Biochemist: The target is the YjbR protein from Hyphomicrobiales: MATSPDDLRRIFLALPGVAESTHHGTMSFMVAKRFLGRIRDEDTVFALRCELDERDFLIEIEPEAFFTTDHYRGYPYVLIRLAAIDAERMAPLVERAWRMAAPKRLIASYDQARAAEG

The starting nanobody, numbered sequentially like the target, is: QVQLVESGGGLVQPGGSLRLSCAASGFTFNAYAMNWVRQPPGKGLEWVSGIEPIEDFTTYADSVEGRFTIIRDNDKKMVYLQMTSLKTEDTAVYYCAKDDNGNTPEDEEDLEQVSEGQGTQVTVSS

The predicted pose of the binder on its target:
């Protein structure tokens, strides 16, 4: 019931234009030179780009999995305890972060390809 | 109302240095990545550098990496661009830009997402 670093790679790299990088010596992900998130705290926490209203909602509903700190409070990121969320639940959160940062043409191509397959 | 006020431009010789400043107001500064973009004479906008609101994550165009440094001060709502080893091809009007969600300053087709400021002129000439 946890998300592993290998799960994170699979989830992030399945999205168009996402590249893995290293930030402060830890695994991180970006799209079009925009930061999506990074692993923290010895692979136990993931900081993920997230709109503030959505972050606050996630924390309210499920504080065992989602949190913030004083350092992050004013910033559009949610902290996620990887032991408390499985890959199936992590995937839509990652896609939402990707939609916040990815170029509009890339999102449109992605959506068009999915509609053609469905 | 979003306002971005650029300053610090000027005339400088090749190899010189300048520091550009951007004062931001009218939005929740800490919630947005900030960018510098530039418009060389007779050309379209080109992205120069970006900085995330936290994690000190910075990015640079290949043409400026190693010479330019982007800095932000969230308490003062300021963004800076420290430019060194300036070249004549750095001559441009420089704009500070708020990074709108879902838009990238690298896409020249999305010009309405660039700063509403007047910019600051940098001229590198011998």
């Amino acid at each position: 019931m946890a998300t592993s670093p290998d799960d994170l790679r699979r989830i992030f790299l399945a999205l168009p234009g996402v590249a893995e990088s290293t930030h402060h010596g830890t695994m991180s992900f970006m799209v079009a030179k925009r930061f999506l998130g990074r692993i923290r705290d010895e692979d136990t926490v993931f900081a993920l780009r997230c709109e503030l209203d959505e972050r606050d909602f996630l924390i309210e509903i499920e504080p065992e999995a989602f949190f913030t700190t004083d350092h992050y409070r004013g910033y559009p990121y949610v902290l996620i305890r990887l032991a408390a969320i499985d890959a199936e639940r992590m995937a839509p959160l990652v896609e939402r972060a990707w939609r916040m940062a990815a170029p509009k043409r890339l999102i449109a191509s992605y959506d068009q390809a999915r509609a053609a397959e469905g | 109302q979003v306002q971005l006020v650029e300053s610090g431009g000027g005339l400088v010789q090749p190899g010189g240095s300048l520091r550009l400043s951007c004062a931001a107001s009218g939005f929740t500064f800490n919630a947005y990545a900030m960018n510098w973009v530039r418009q060389p004479p007779g050309k379209g906008l080109e992205w120069v550098s970006g900085i995330e609101p936290i994690e000190d994550f910075t990015t640079y165009a290949d043409s400026v990496e190693g010479r330019f440094t982007i800095i932000r001060d969230n308490d003062k709502k300021m963004v800076y661009l420290q430019m060194t080893s300036l070249k004549t091809e750095d001559t441009a009007v420089y704009y500070c830009a708020k990074d709108d969600n879902g838009n990238t300053p690298e896409d020249e087709e999305d010009l309405e997402q660039v700063s509403e400021g007047q910019g600051t002129q940098v001229t590198v000439s011998s």

Structural biologist: Every structure and binding effect here is computed rather than measured.

Biochemist: What does F57V do in the nanobody?

Structural biologist: It is predicted to be neutral, so the starting design remains our baseline. Like Phe57, valine rests against the target's His23, Met30 and Phe35, suggesting that a smaller hydrophobic group can serve this patch.

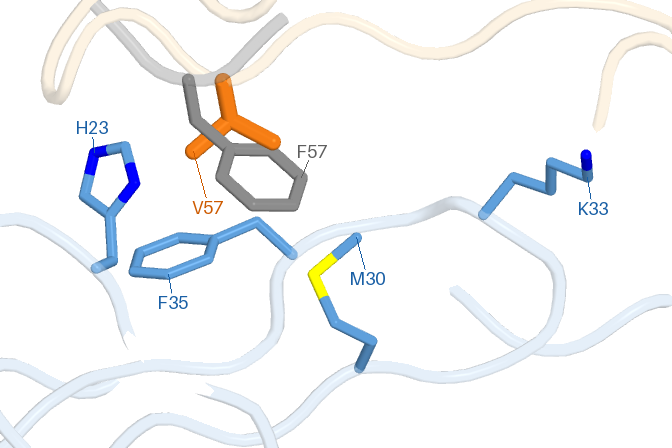
F57V beside target His23, Met30 and Phe35, with the old side chain gray, the new one orange and target residues blue. Throughout, dashed lines are the polar contacts of just the one model drawn; the description keeps to bonds found in a majority of the models.

Biochemist: And I54P with E106L?

Structural biologist: That variant is predicted to bind more weakly. Ile54 sits among the target's His71, Tyr72, Tyr75 and Tyr77, and Glu106 lies against its Lys33. The variant cannot be placed reliably. Proline may fit the aromatic cluster poorly, but either replacement could be responsible.

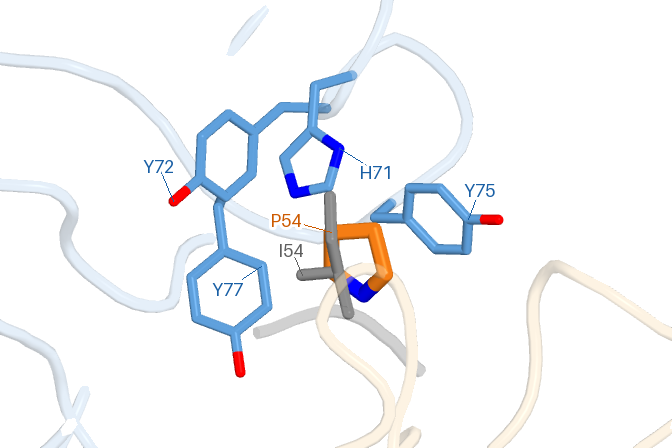
I54P among target His71, Tyr72, Tyr75 and Tyr77.

Biochemist: What about P53I, I54M and F57E?

Structural biologist: Together they are predicted to be deleterious. Pro53 normally leans on target Tyr75, while Ile54 and Phe57 cover their largely aromatic patches. A charge beside target Met30 and Phe35 could be costly, though there is no dependable structure to check.

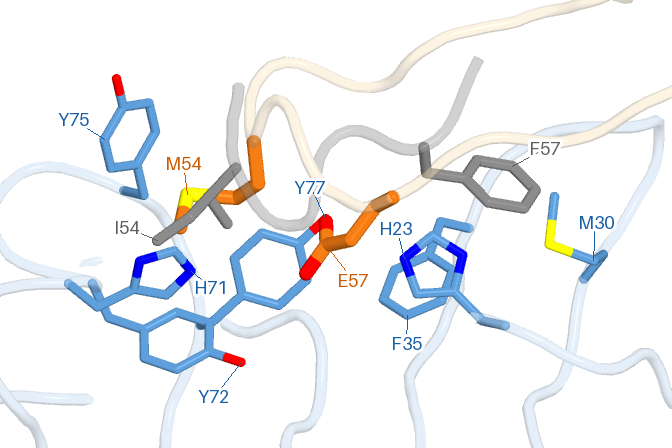
I54M and F57E near target Met30, Phe35, Tyr72 and Tyr75.

Biochemist: How do D56Q and F57S fare?

Structural biologist: The pair is predicted to be harmful, and its placement is uncertain. Asp56 only grazes target His23 and His24, so losing the hydrophobic bulk of Phe57 seems the likelier cause.

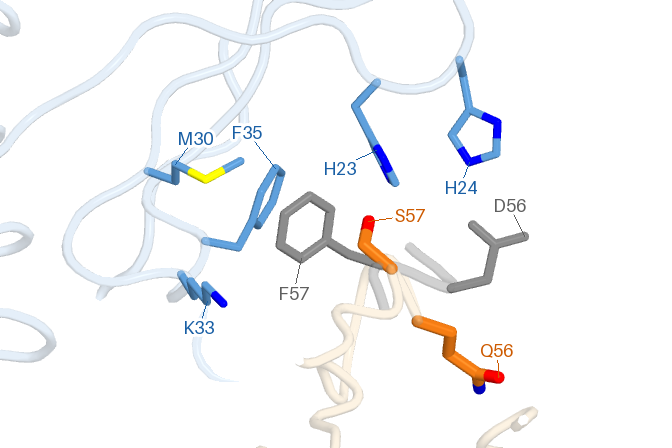
D56Q and F57S, overlaid on the earlier pose, near target His23, His24, Met30 and Phe35.

Biochemist: E55L with Q113P?

Structural biologist: This variant is predicted to bind more weakly, with no convincing binding mode. Glu55 forms a salt bridge with target Arg38 and a hydrogen bond with Tyr72, neither of which a leucine side chain can supply. Gln113 has no stable target contact, although proline there might disturb the nanobody itself.

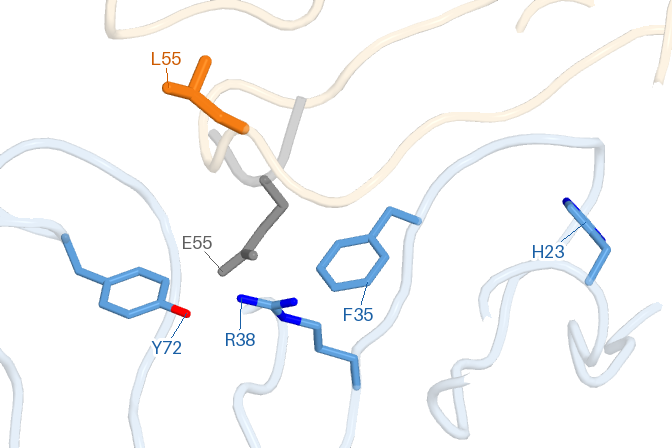
E55L with target His23, Phe35, Arg38 and Tyr72.

Biochemist: What happens with A31G, E52N and I54F?

Structural biologist: They are predicted to be deleterious. Ala31 merely brushes target Pro76, but Glu52 pairs with the target's Arg49 and hydrogen-bonds to its Tyr77 and Phe35 backbone. Removing that charge or crowding the Ile54 site might explain it, but the new geometry is unresolved.

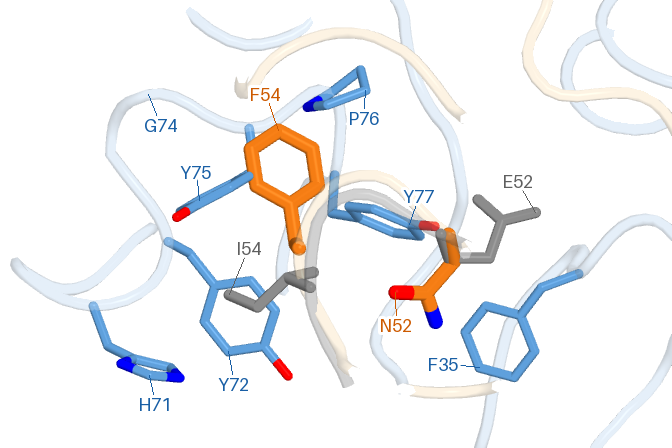
E52N and I54F, overlaid on the earlier pose, near target Phe35, Tyr72, Tyr75 and Tyr77.

Biochemist: And N103F alone?

Structural biologist: It is predicted to be harmless, but is not kept. The hydrogen bond to target Arg34 survives, as it uses the nanobody's backbone. The ring adds contact with that arginine for no evident gain.

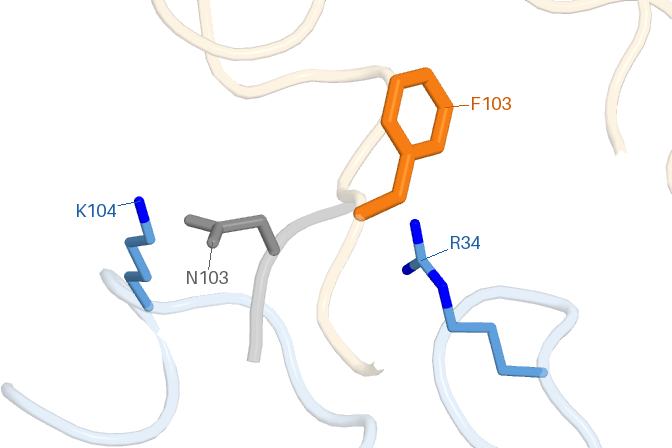
N103F near target Arg34 and Lys104.

Biochemist: What about A31L?

Structural biologist: This variant is predicted to bind more tightly and becomes the baseline. Where alanine hardly reaches target Pro76, leucine settles against target Leu52. The longer side chain probably buries hydrophobic surface that alanine leaves open.

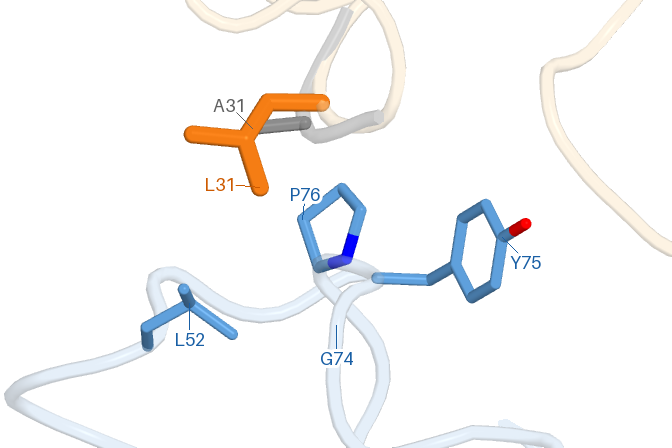
A31L beside target Leu52, Tyr75 and Pro76.

Biochemist: How does E52N with E106L compare?

Structural biologist: It is predicted to bind much more weakly, and has no trustworthy pose. In this baseline Glu106 only skims target Ala32 and Pro103, so suspicion falls on losing the Glu52 salt bridge to target Arg49.

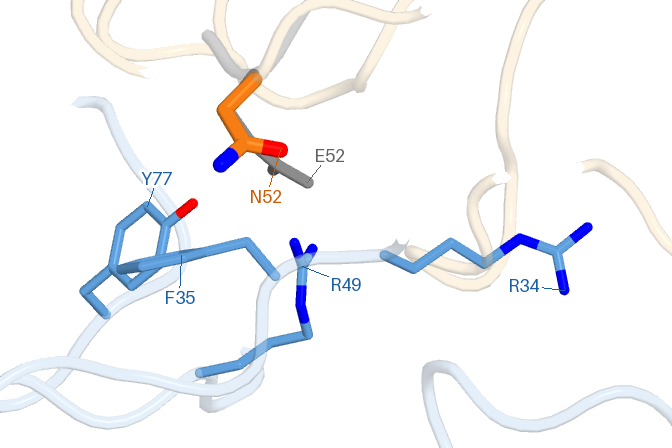
E52N, overlaid on the earlier pose, near target Phe35, Arg49 and Tyr77.

Biochemist: And G102D?

Structural biologist: That is predicted to be neutral, leaving the baseline unchanged. Glycine has marginal contact with target Arg34, whereas aspartate forms a salt bridge with target Lys104. The nanobody's Asp110 also pairs with target Arg105. Perhaps these pairs only repay the cost of shedding water.

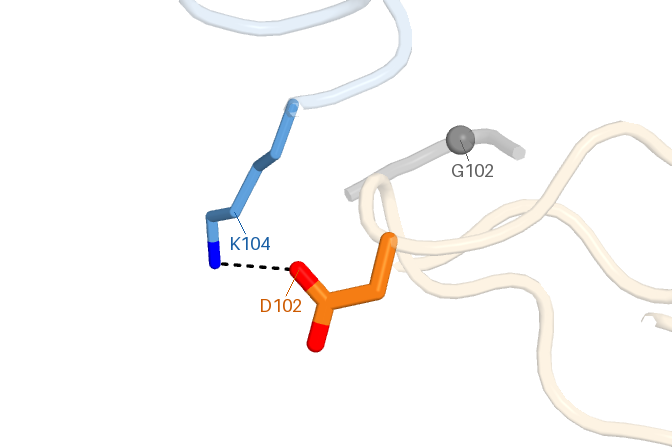
G102D beside target Lys104, with the old binder overlaid on the new pose.

Biochemist: What do T59D and N101Q do?

Structural biologist: The variant is predicted to bind about as tightly and is not adopted. Asn101 grazes target Met100 and Ala101; glutamine lies against both and hydrogen-bonds to the backbone of Arg99 and Ala102. However, position 59 loosens its contact with target Lys33, and Glu55 loses target Arg38 and Tyr72. Gains and losses may cancel.

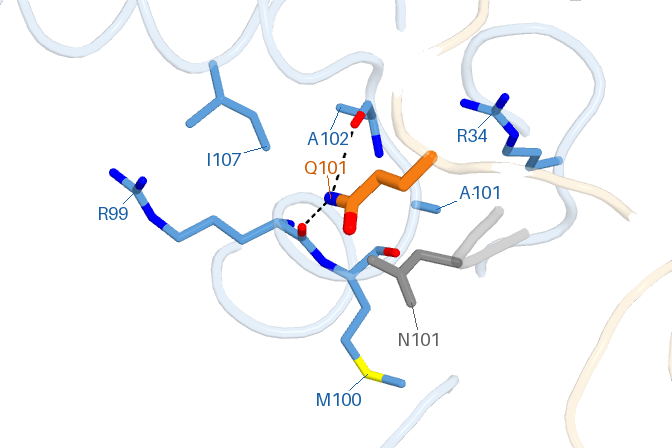
N101Q near target Arg99, Met100, Ala101 and Ala102, with the old binder overlaid on the new pose.

Biochemist: E52N, I54F and E106L together?

Structural biologist: They are predicted to be strongly deleterious, and no reliable complex emerges. Both the Glu52 link to target Arg49 and the fit of Ile54 among the target's tyrosines are plausibly disrupted, but their shares cannot be separated.

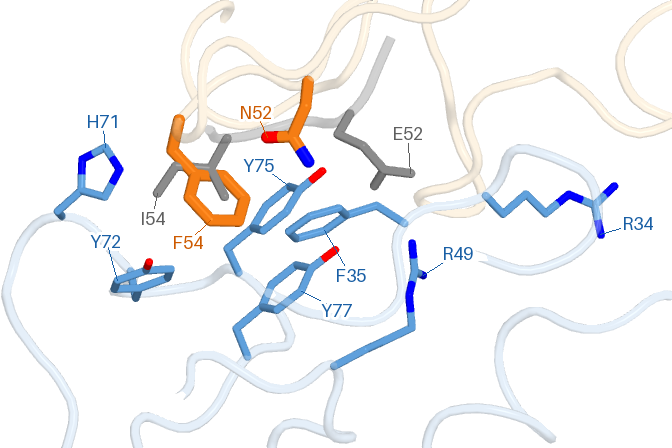
E52N and I54F with target Phe35, Arg49, Tyr72, Tyr75 and Tyr77.

Biochemist: What about D100E, N103A and T104D?

Structural biologist: The combination is predicted to be beneficial, and all three join Leu31 in the baseline. Unlike Asp100, which has no steady partner, Glu100 makes a backbone hydrogen bond to target Arg34, and Ala103 retains its own. Position 104 trades hydrogen bonds with target Ala32 and Arg34 for contact with Pro103, while the nanobody's Pro105 settles onto target Ala32 and Lys33. The loop may sit better overall, with no single replacement earning the credit.

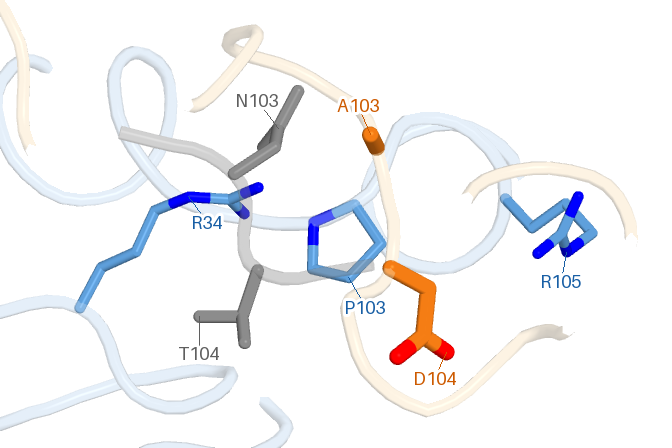
N103A and T104D near target Arg34, Pro103 and Arg105, with the old binder overlaid on the new pose.

Biochemist: And P53F with D99E?

Structural biologist: That pair is predicted to be very harmful. Phe53 extends proline's contact with target Tyr75 to Pro76 and Tyr77. But Glu99 loses the salt bridge that Asp99 makes with target Arg34, and Glu55 no longer lies against target Arg38. Keeping a charge may not suffice when its reach changes, though the bulky ring could also be at fault.

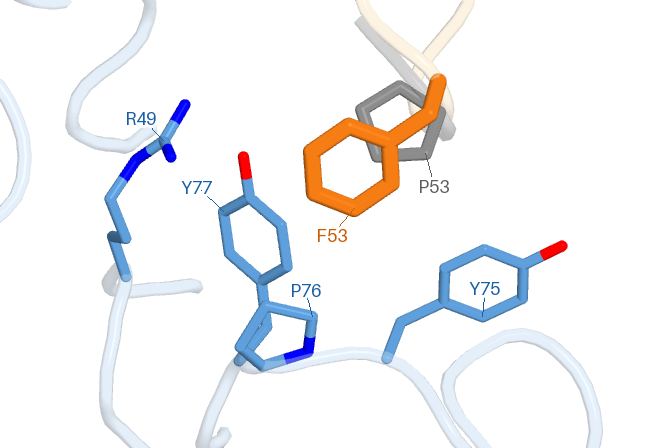
P53F beside target Arg49, Tyr75, Pro76 and Tyr77.

Biochemist: What does E106D do?

Structural biologist: It is predicted to be neutral, so Glu106 stays. A glancing contact with target Lys33 disappears, which suggests this side chain contributes little.

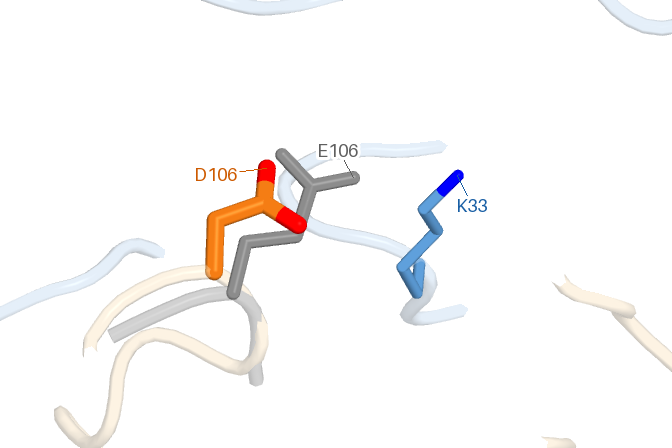
E106D near target Lys33.

Biochemist: How about E52N with D104T?

Structural biologist: This variant is predicted to bind far more weakly and cannot be positioned with confidence. In the baseline, Glu52 engages target Phe35 and Arg49, and Asp104 touches target Pro103. Every variant containing E52N loses ground, which implicates it, although it never appears alone.

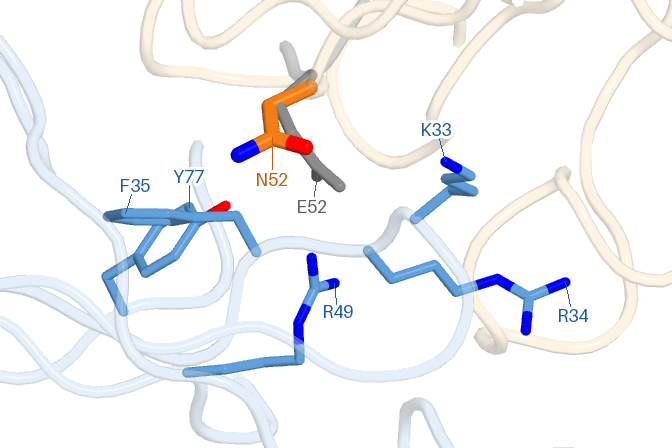
E52N, overlaid on the earlier pose, near target Arg34, Phe35 and Arg49.

Biochemist: And F57N?

Structural biologist: It is predicted to be harmful. Asparagine stays against target His23 and Phe35 and adds a hydrogen bond to the histidine, but loses Met30. Glu55 also stops resting on target Arg38. Since valine keeps Met30 and is tolerated in the starting design, hydrophobic coverage probably matters more than an extra hydrogen bond.

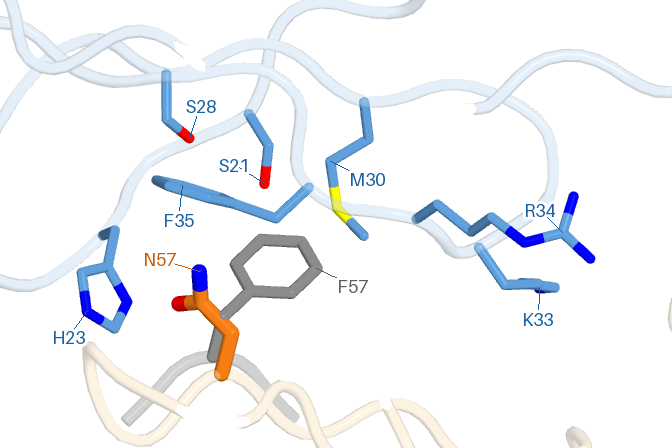
F57N beside target His23, Met30 and Phe35.

Biochemist: What about P105L with E112K?

Structural biologist: Together they are predicted to be helpful, and both are kept. Leu105 lies against target Arg34, whereas proline touches Ala32 and Lys33, and Glu100 gives up its backbone bond to that arginine. Position 112 has no lasting target contact before or after. Leucine covering the arginine's hydrocarbon stem is a plausible cause, but the charge reversal could contribute.

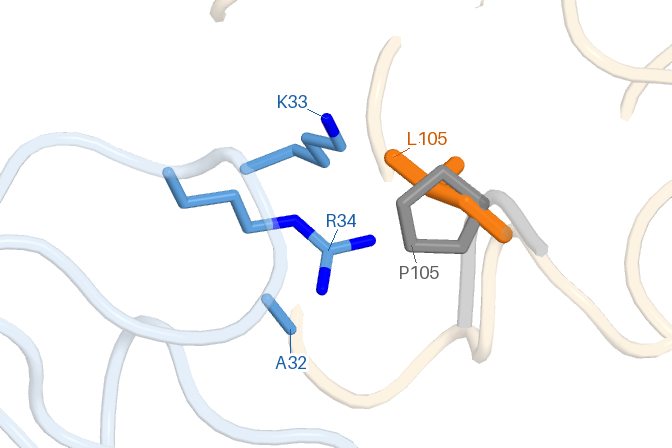
P105L beside target Ala32, Lys33 and Arg34.

Biochemist: Which design comes out best overall?

Structural biologist: The one carrying A31L, D100E, N103A, T104D, P105L and E112K: QVQLVESGGGLVQPGGSLRLSCAASGFTFNLYAMNWVRQPPGKGLEWVSGIEPIEDFTTYADSVEGRFTIIRDNDKKMVYLQMTSLKTEDTAVYYCAKDENGADLEDEEDLKQVSEGQGTQVTVSS

It is predicted to bind much more tightly than the start, with moderate confidence in the modelled interface.

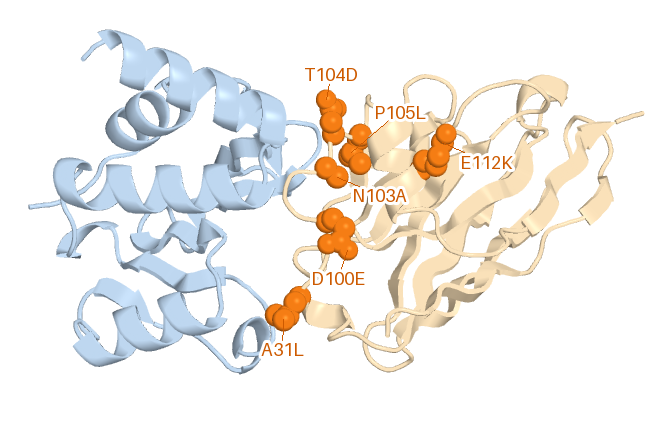
The final complex, with the target pale blue, the binder pale orange and side chains that differ from the start as orange spheres.

Biochemist: So what does this target want from a binder?

Structural biologist: The predictions favor well-placed acids facing its arginines: nanobody Glu52 with target Arg49, Glu55 with Arg38 and Arg40, Asp99 with Arg34, and Asp104 and Asp107 with Arg105. They also favor hydrophobic side chains: Leu31 against target Leu52 and Pro76, Pro53 and Ile54 at the tyrosine cluster, phenylalanine or valine at 57 against target Met30 and Phe35, and probably Leu105 along target Arg34. Nanobody position 103 bonds through its backbone and accepts varied side chains.

They disfavor a polar residue at 57 and, on evidence from combined replacements only, removing the acids at 52 and 55, lengthening Asp99, or reshaping 53 and 54. An extra salt bridge or hydrogen bond does not by itself ensure tighter predicted binding.